The target is a DNA-binding Xre family transcriptional regulator from Weeksellaceae: MEILRIKEVAKLKGYSLEDISSKLGISYVALYKKLKTAKLDTLKEIAEILQCDIHELLEPGSQYAHFYDPKTEEWLGIRKR

The starting antibody Fv, numbered sequentially along each chain: VH: QVQLQESGPGLVKPSETLSLTCTVSGFSISRNFWHWVRQAPGKGLEWLGVINGNGKKNYNTPFTSRLTISVDTSKNQFSLKLSSVTAADTAVYYCARGGFTYFRHWGQGTLVTVSS VL: EIVLTQSPDFQSVTPKEKVTITCRASQSVSDNLHWYQQKPDQSPKLLIKHVSELVSGIPSRFSGSGSGTDFTLTINSLEAEDAATYYCQQGKNMQLTFGQGTKLEIK

Predicted structure:
Amino acid sequence: MEILRIKEVAKLKGYSLEDISSKLGISYVALYKKLKTAKLDTLKEIAEILQCDIHELLEPGSQYAHFYDPKTEEWLGIRKR
Amino acid sequence: QVQLQESGPGLVKPSETLSLTCTVSGFSISRNFWHWVRQAPGKGLEWLGVINGNGKKNYNTPFTSRLTISVDTSKNQFSLKLSSVTAADTAVYYCARGGFTYFRHWGQGTLVTVSS
Amino acid sequence: EIVLTQSPDFQSVTPKEKVTITCRASQSVSDNLHWYQQKPDQSPKLLIKHVSELVSGIPSRFSGSGSGTDFTLTINSLEAEDAATYYCQQGKNMQLTFGQGTKLEIK
């Protein structure tokens, strides 16, 4: 099970994974490999590129969900369902 | 409540630089995507470029030689400079906030006329 | 450059009727396609993002569909306040473009 939702958050921000890899100065394949065992520093760089909170990049457990303000589209946090 | 407001001169002489500022309220500029879009009278919409809160930019390709977008986080503002203007640059200029590729909140727009 | 071609350019419509506006992309934009409404002398307003996601505060008579290169905005039971110009917009390859616009008028 993936513990990261990088592709989903990128889509919300209008980025592709290729856009992220370009901004990181690495190939798409290299990015894909880094995301399998991503270090916290890598997640911090990706959060900066996507202009989001690092916690936004985490897949929640089935009991939790991400919440967004429907009017402003601002991320409100992770909360129990 | 998100508000964006364009400001700057409404009249610019040919060959000079068009300069506009967008003042943002209701949001911090530091974690968002900030766009400039324009619309010539009677014409459609044209995207000019985007800047994020840390100063990274992406411009519409035809404008790369003339366009500068910058951000001032201390004033919660971002700005547009378009050099070497001609009559073809006469348009209503909008600032906008949204994702990297769509525009959720728009300013009211400001008409800039390029004329001698 | 990805060109978006809307059809029709102009349509005069009767209130309460269903209106369909199409947007065709010169190459696939996946689901990176959005719709805006612009009334005279106003800024554009986002109606639908990512093909079919209705934006908060937009009436449910608006809907979107499509994928890849062919997209549709639908207005069920047109109201007089819907007289406006409608634009599709895509953002693939970090180069954003708009369709040429579709103007709707009320008969």

All structures and binding effects here are computed rather than measured, so however believable, they remain predictions.

## Mutant 1

Q: What do heavy p.Arg31Thr in CDR-H1 and heavy p.Asn54Tyr in CDR-H2 do to the starting design, our initial reference?

A: Predicted binding is reduced. Heavy Arg31 has no stable target contact and heavy Asn54 only grazes target Glu48 and Gln51, yet the mutant cannot be placed reliably on the target. These sparse contacts do not explain the loss.

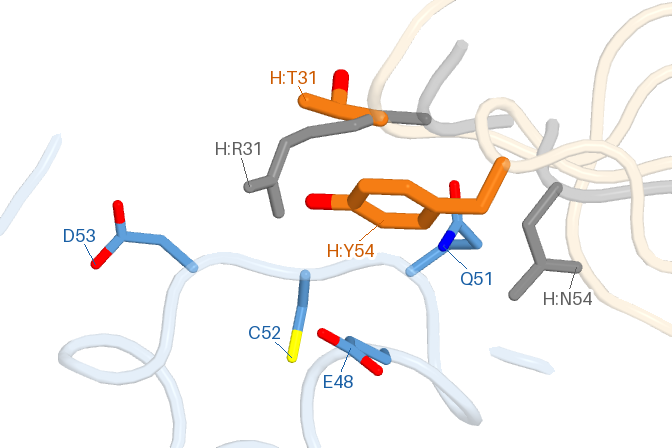
Heavy p.Arg31Thr and p.Asn54Tyr, with old side chains gray, new ones orange, and target Glu48, Gln51, Cys52 and Asp53 blue. Only one of the repeated predictions is pictured each time, with dashes for its possible hydrogen bonds; the description keeps to bonds found in a majority of the models.

## Mutant 2

Q: How does heavy p.Arg31Ile fare alone?

A: It is expected to hurt. The binding mode becomes uncertain, although the arginine has no lasting contact to lose. Isoleucine, like threonine, branches at its beta carbon, which may suit this loop poorly.

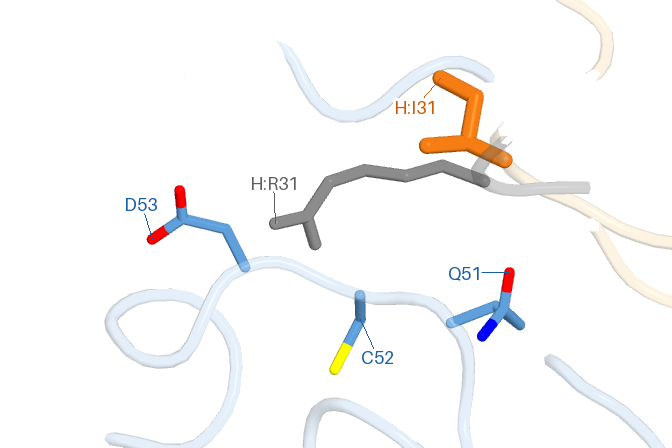
Heavy p.Arg31Ile overlaid on the reference pose, with target Gln51, Cys52 and Asp53.

## Mutant 3

Q: What follows from heavy p.Phe33Asp in CDR-H1?

A: The mutant is predicted to bind more weakly. The phenylalanine rests against target Tyr15, whereas aspartate yields no dependable complex. A short, charged side chain probably cannot replace that hydrophobic packing.

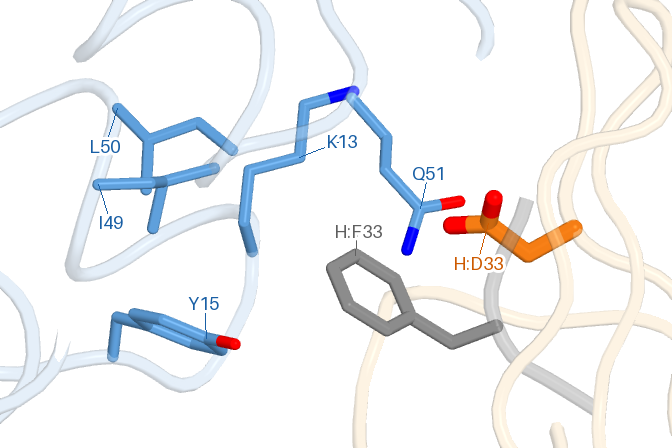
Heavy p.Phe33Asp with target Tyr15, Leu50 and Gln51.

## Mutant 4

Q: In CDR-H3, what is the effect of heavy p.Phe100Lys?

A: It brings a predicted loss. Heavy Phe100 lies against target Gly14 and Tyr15, and its backbone hydrogen-bonds to that of target Lys13. With lysine, no convincing arrangement emerges, perhaps because a positive charge is unwelcome so near target Lys13.

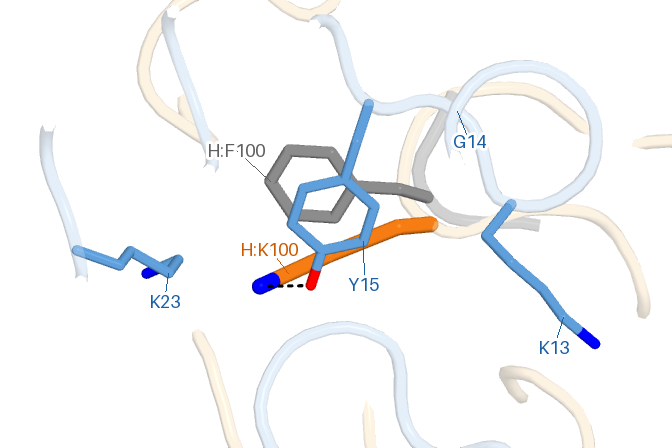
Heavy p.Phe100Lys with target Lys13, Gly14, Tyr15 and Lys23.

## Mutant 5

Q: At the same position, what is the effect of heavy p.Phe100Ala?

A: Predicted binding is improved, and this mutant becomes the reference. Alanine keeps the backbone bond to target Lys13 and the packing on Tyr15, losing only Gly14. Elsewhere, heavy Arg31 gains a salt bridge to target Asp53, the heavy Asn32 backbone bonds to target Gln51, and heavy Arg104 bonds to the target Pro70 backbone. A small, neutral residue may let the loops settle better than phenylalanine or lysine does.

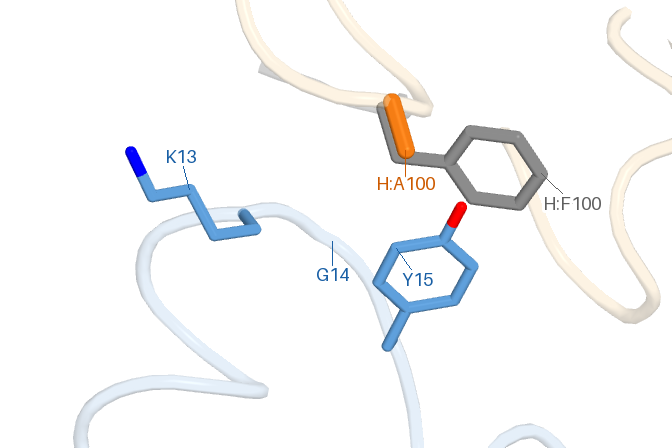
Heavy p.Phe100Ala with target Lys13, Gly14 and Tyr15.

## Mutant 6

Q: What happens when CDR-H3 takes both heavy p.Tyr102Arg and p.Arg104Leu?

A: The modelled interface improves, and both are carried forward. Heavy Arg102 retains the tyrosine's hydrogen bond to the target Leu12 backbone and replaces its hydrogen bond to target Glu73 with a salt bridge. Heavy Leu104 packs against target Thr72 and Glu73, giving up the arginine's bridge to Glu73 and bonds to the Pro70 and Lys71 backbones. Heavy Val2 loses touch with target Thr72. In effect the salt bridge moves along the loop, though neither mutation can be credited alone.

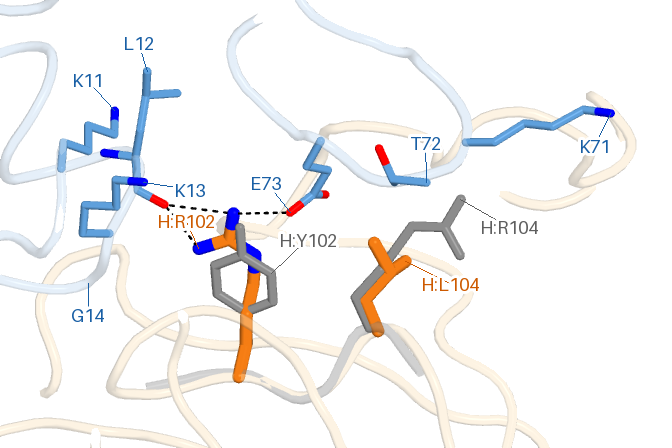
Heavy p.Tyr102Arg and p.Arg104Leu with target Leu12, Lys71, Thr72 and Glu73.

## Mutant 7

Q: How does heavy p.Asn54Pro fare alongside light p.Ser56Arg in CDR-L2?

A: The predicted loss is large. Proline trades the asparagine's hydrogen bond to target Glu48 for packing on Gln51, while light residue 56 touches target Pro70 either way. Heavy Phe27 and Arg31 lose their packing on target Thr72 and Asp53, respectively. Proline may distort CDR-H2, but the two effects cannot be separated.

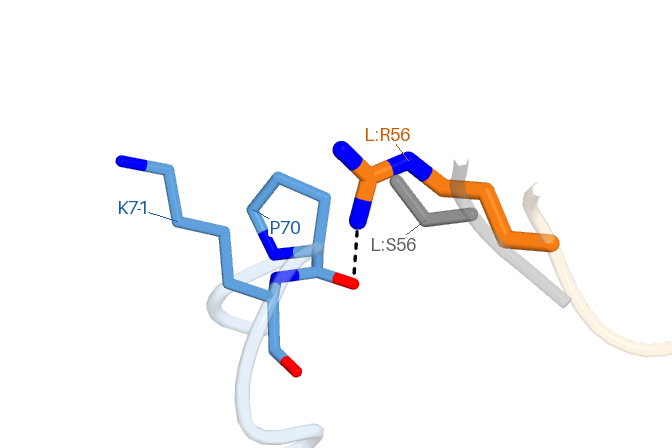
Light p.Ser56Arg with target Pro70 and Lys71.

## Mutant 8

Q: What does heavy p.Phe33Ile do?

A: Predicted binding is sharply reduced. The ring now nestles against target Tyr15, Leu50 and Gln51, and with isoleucine the complex is no longer modelled reliably. Together with the aspartate result, this suggests that the site needs a broad aromatic face as well as hydrophobicity.

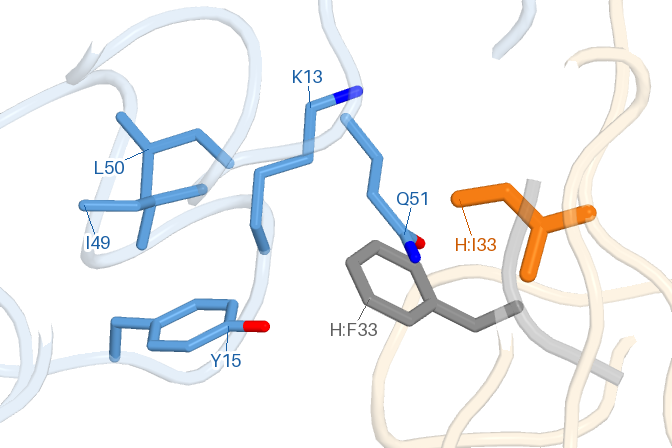
Heavy p.Phe33Ile with target Tyr15, Leu50 and Gln51.

## Mutant 9

Q: What comes of heavy p.Thr101Asp in CDR-H3?

A: The mutant is predicted to bind much more tightly and becomes the reference. Both residues sit against target Gly14. Heavy Ala100 now reaches that glycine too, and light Met94 gains packing on target Asp19 and Lys23, while light His50 loses a bond to the target Lys11 backbone. The negative charge plausibly complements target Lys11 and Lys13, although the aspartate forms no salt bridge.

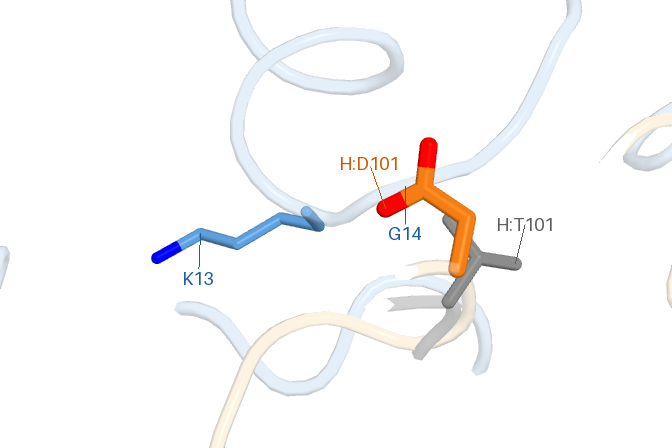
Heavy p.Thr101Asp with target Lys13 and Gly14.

## Mutant 10

Q: How does CDR-H2 respond to heavy p.Asn52Arg?

A: The modelled interface deteriorates greatly. Arginine preserves the packing on target Gln51 and adds a hydrogen bond to Tyr15, but brings its charge close to target Lys23. Packing also disappears between heavy Arg31 and target Asp53, and between light Met94 and target Asp19. Repulsion and bulk probably outweigh the added bond.

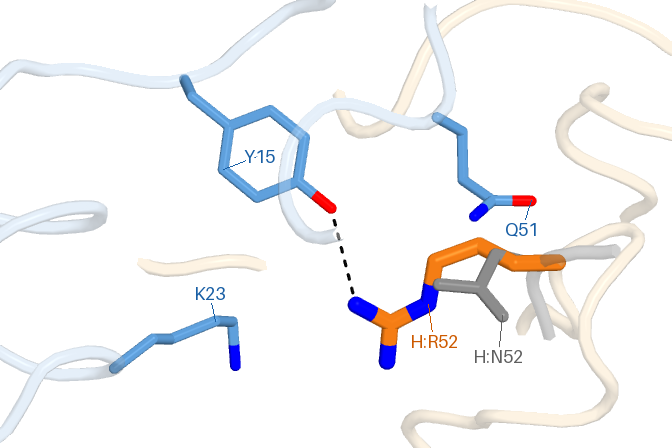
Heavy p.Asn52Arg with target Tyr15, Lys23 and Gln51.

## Mutant 11

Q: What about heavy p.Asn32His in CDR-H1 together with heavy p.Asn52Leu?

A: The pair is expected to hurt. Heavy residue 32 exchanges a faint contact with target Gln51 for one with Glu74, and leucine meets target Gln51 as asparagine does. The heavy Arg31 backbone loses its bond to target Gln51, and light Met94 leaves target Asp19. Either mutation could be responsible.

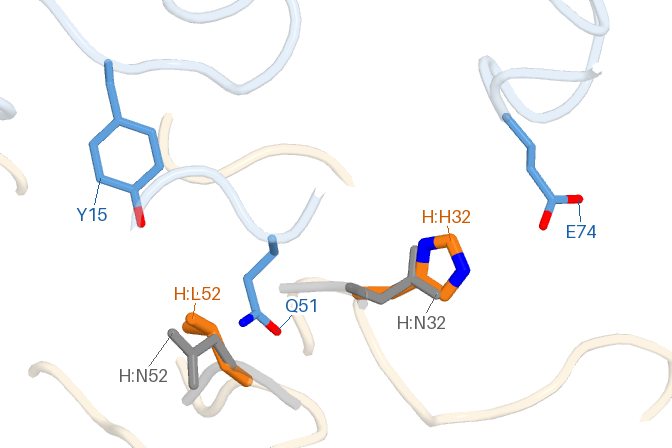
Heavy p.Asn32His and p.Asn52Leu with target Tyr15, Gln51 and Glu74.

## Mutant 12

Q: In CDR-L3, what follows from light p.Met94Gly?

A: Predicted binding is essentially unchanged, and the reference stands. Methionine touches target Tyr15, Asp19 and Lys23, while glycine makes no persistent contact. That packing apparently contributes little overall.

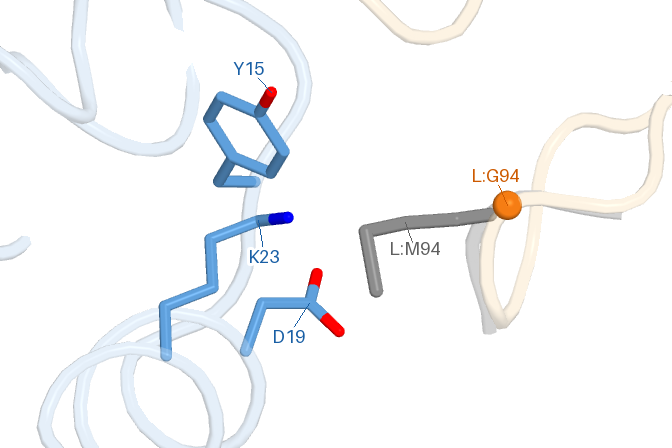
Light p.Met94Gly with target Tyr15, Asp19 and Lys23.

## Mutant 13

Q: What happens when heavy p.Asp101Asn accompanies light p.Met94Gly?

A: The mutant is predicted to bind far more weakly. Asparagine stays against target Gly14 and adds a hydrogen bond to its backbone, while light Gly94 again loses the methionine's contacts. Heavy Phe27, Arg31 and Ala100 lose packing on target Thr72, Asp53 and Gly14, respectively. Since the light mutation alone is neutral, the heavy one is the likely cause. Asparagine resembles aspartate in shape but, like threonine, is uncharged, which points to the charge as what matters.

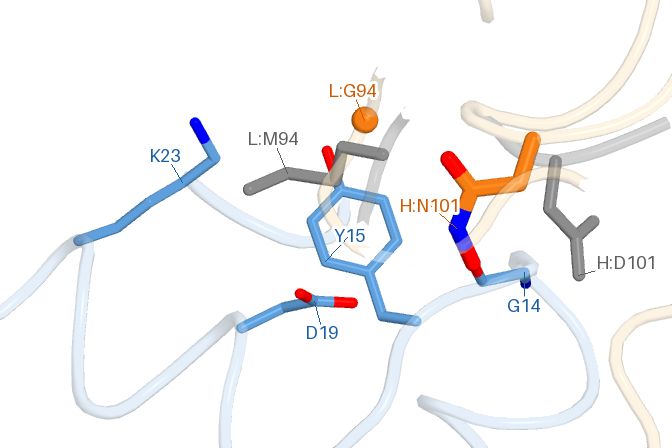
Heavy p.Asp101Asn and light p.Met94Gly with target Gly14, Tyr15, Asp19 and Lys23.

## Mutant 14

Q: How does heavy p.Arg31Leu compare with the reference?

A: There is no clear predicted gain or loss, so arginine stays. Leucine keeps the backbone hydrogen bond and packing with target Gln51 but drops the salt bridge and packing with Asp53, which therefore seem dispensable. Leucine lacks the beta branch of isoleucine and threonine, a possible reason for its tolerance, though those were tested in a different background.

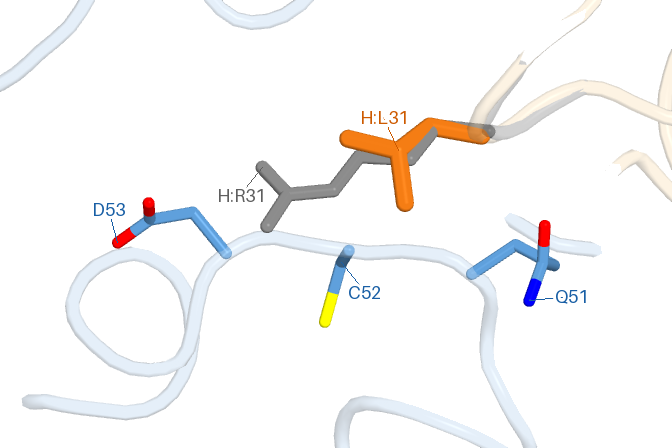
Heavy p.Arg31Leu with target Gln51, Cys52 and Asp53.

## Mutant 15

Q: What does heavy p.Arg97Glu do in CDR-H3?

A: Predicted binding is greatly reduced. Arginine hydrogen-bonds to the target Thr72 backbone, and the mutant has no trustworthy placement. Glutamate is shorter, cannot donate that bond, and may be repelled by target Glu73 and Glu74.

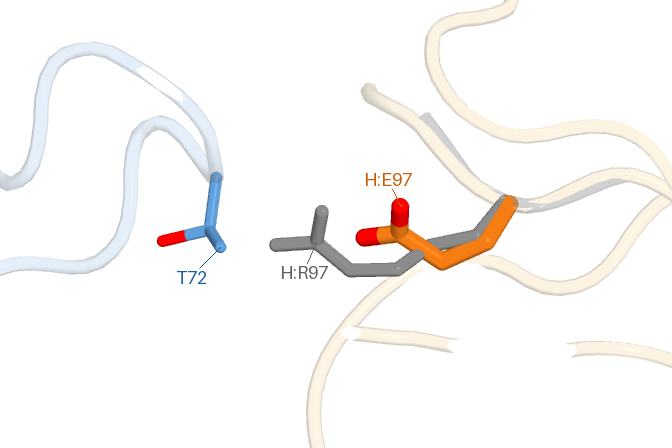
Heavy p.Arg97Glu overlaid on the reference pose, with target Thr72.

## What the predictions favor

The best design is mutant 9: VH: QVQLQESGPGLVKPSETLSLTCTVSGFSISRNFWHWVRQAPGKGLEWLGVINGNGKKNYNTPFTSRLTISVDTSKNQFSLKLSSVTAADTAVYYCARGGADRFLHWGQGTLVTVSS VL: EIVLTQSPDFQSVTPKEKVTITCRASQSVSDNLHWYQQKPDQSPKLLIKHVSELVSGIPSRFSGSGSGTDFTLTINSLEAEDAATYYCQQGKNMQLTFGQGTKLEIK

It carries heavy p.Phe100Ala, p.Thr101Asp, p.Tyr102Arg and p.Arg104Leu, all in CDR-H3. Its interface is confidently modelled, and it is predicted to bind far more tightly than the start.

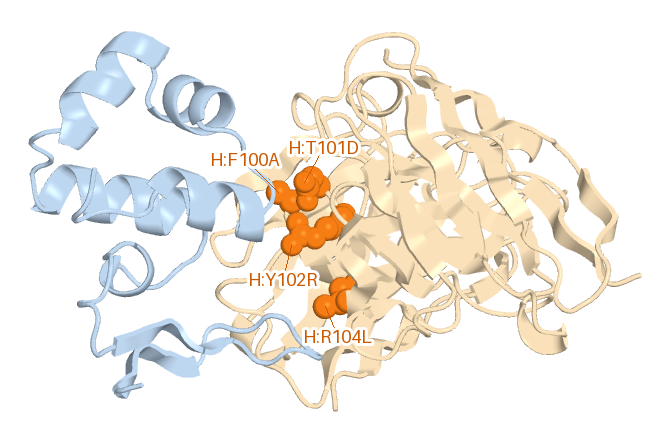
The final complex, with the target pale blue, the binder pale orange, and side chains that differ from the start as orange spheres.

Along target Leu12 to Tyr15, the predictions favor a small, neutral residue at heavy 100 and a negative one at heavy 101. Around target Thr72 and Glu73, they favor arginine at heavy 97 and the pairing of heavy Arg102 with Leu104. Heavy 33 appears to need an aromatic ring against target Tyr15, Leu50 and Gln51, and the asparagines at heavy 52 and 54 are best kept. Salt bridges from light Asp31 and Lys49 to target Lys11 and Glu73, respectively, appear at both start and finish but are untested.

Light 94 can lose its side chain, and heavy 31 accepts leucine. The predictions disfavor a positive charge at heavy 52 or 100, an acid at heavy 33 or 97, a neutral residue at heavy 101 and, more tentatively, beta branching at heavy 31.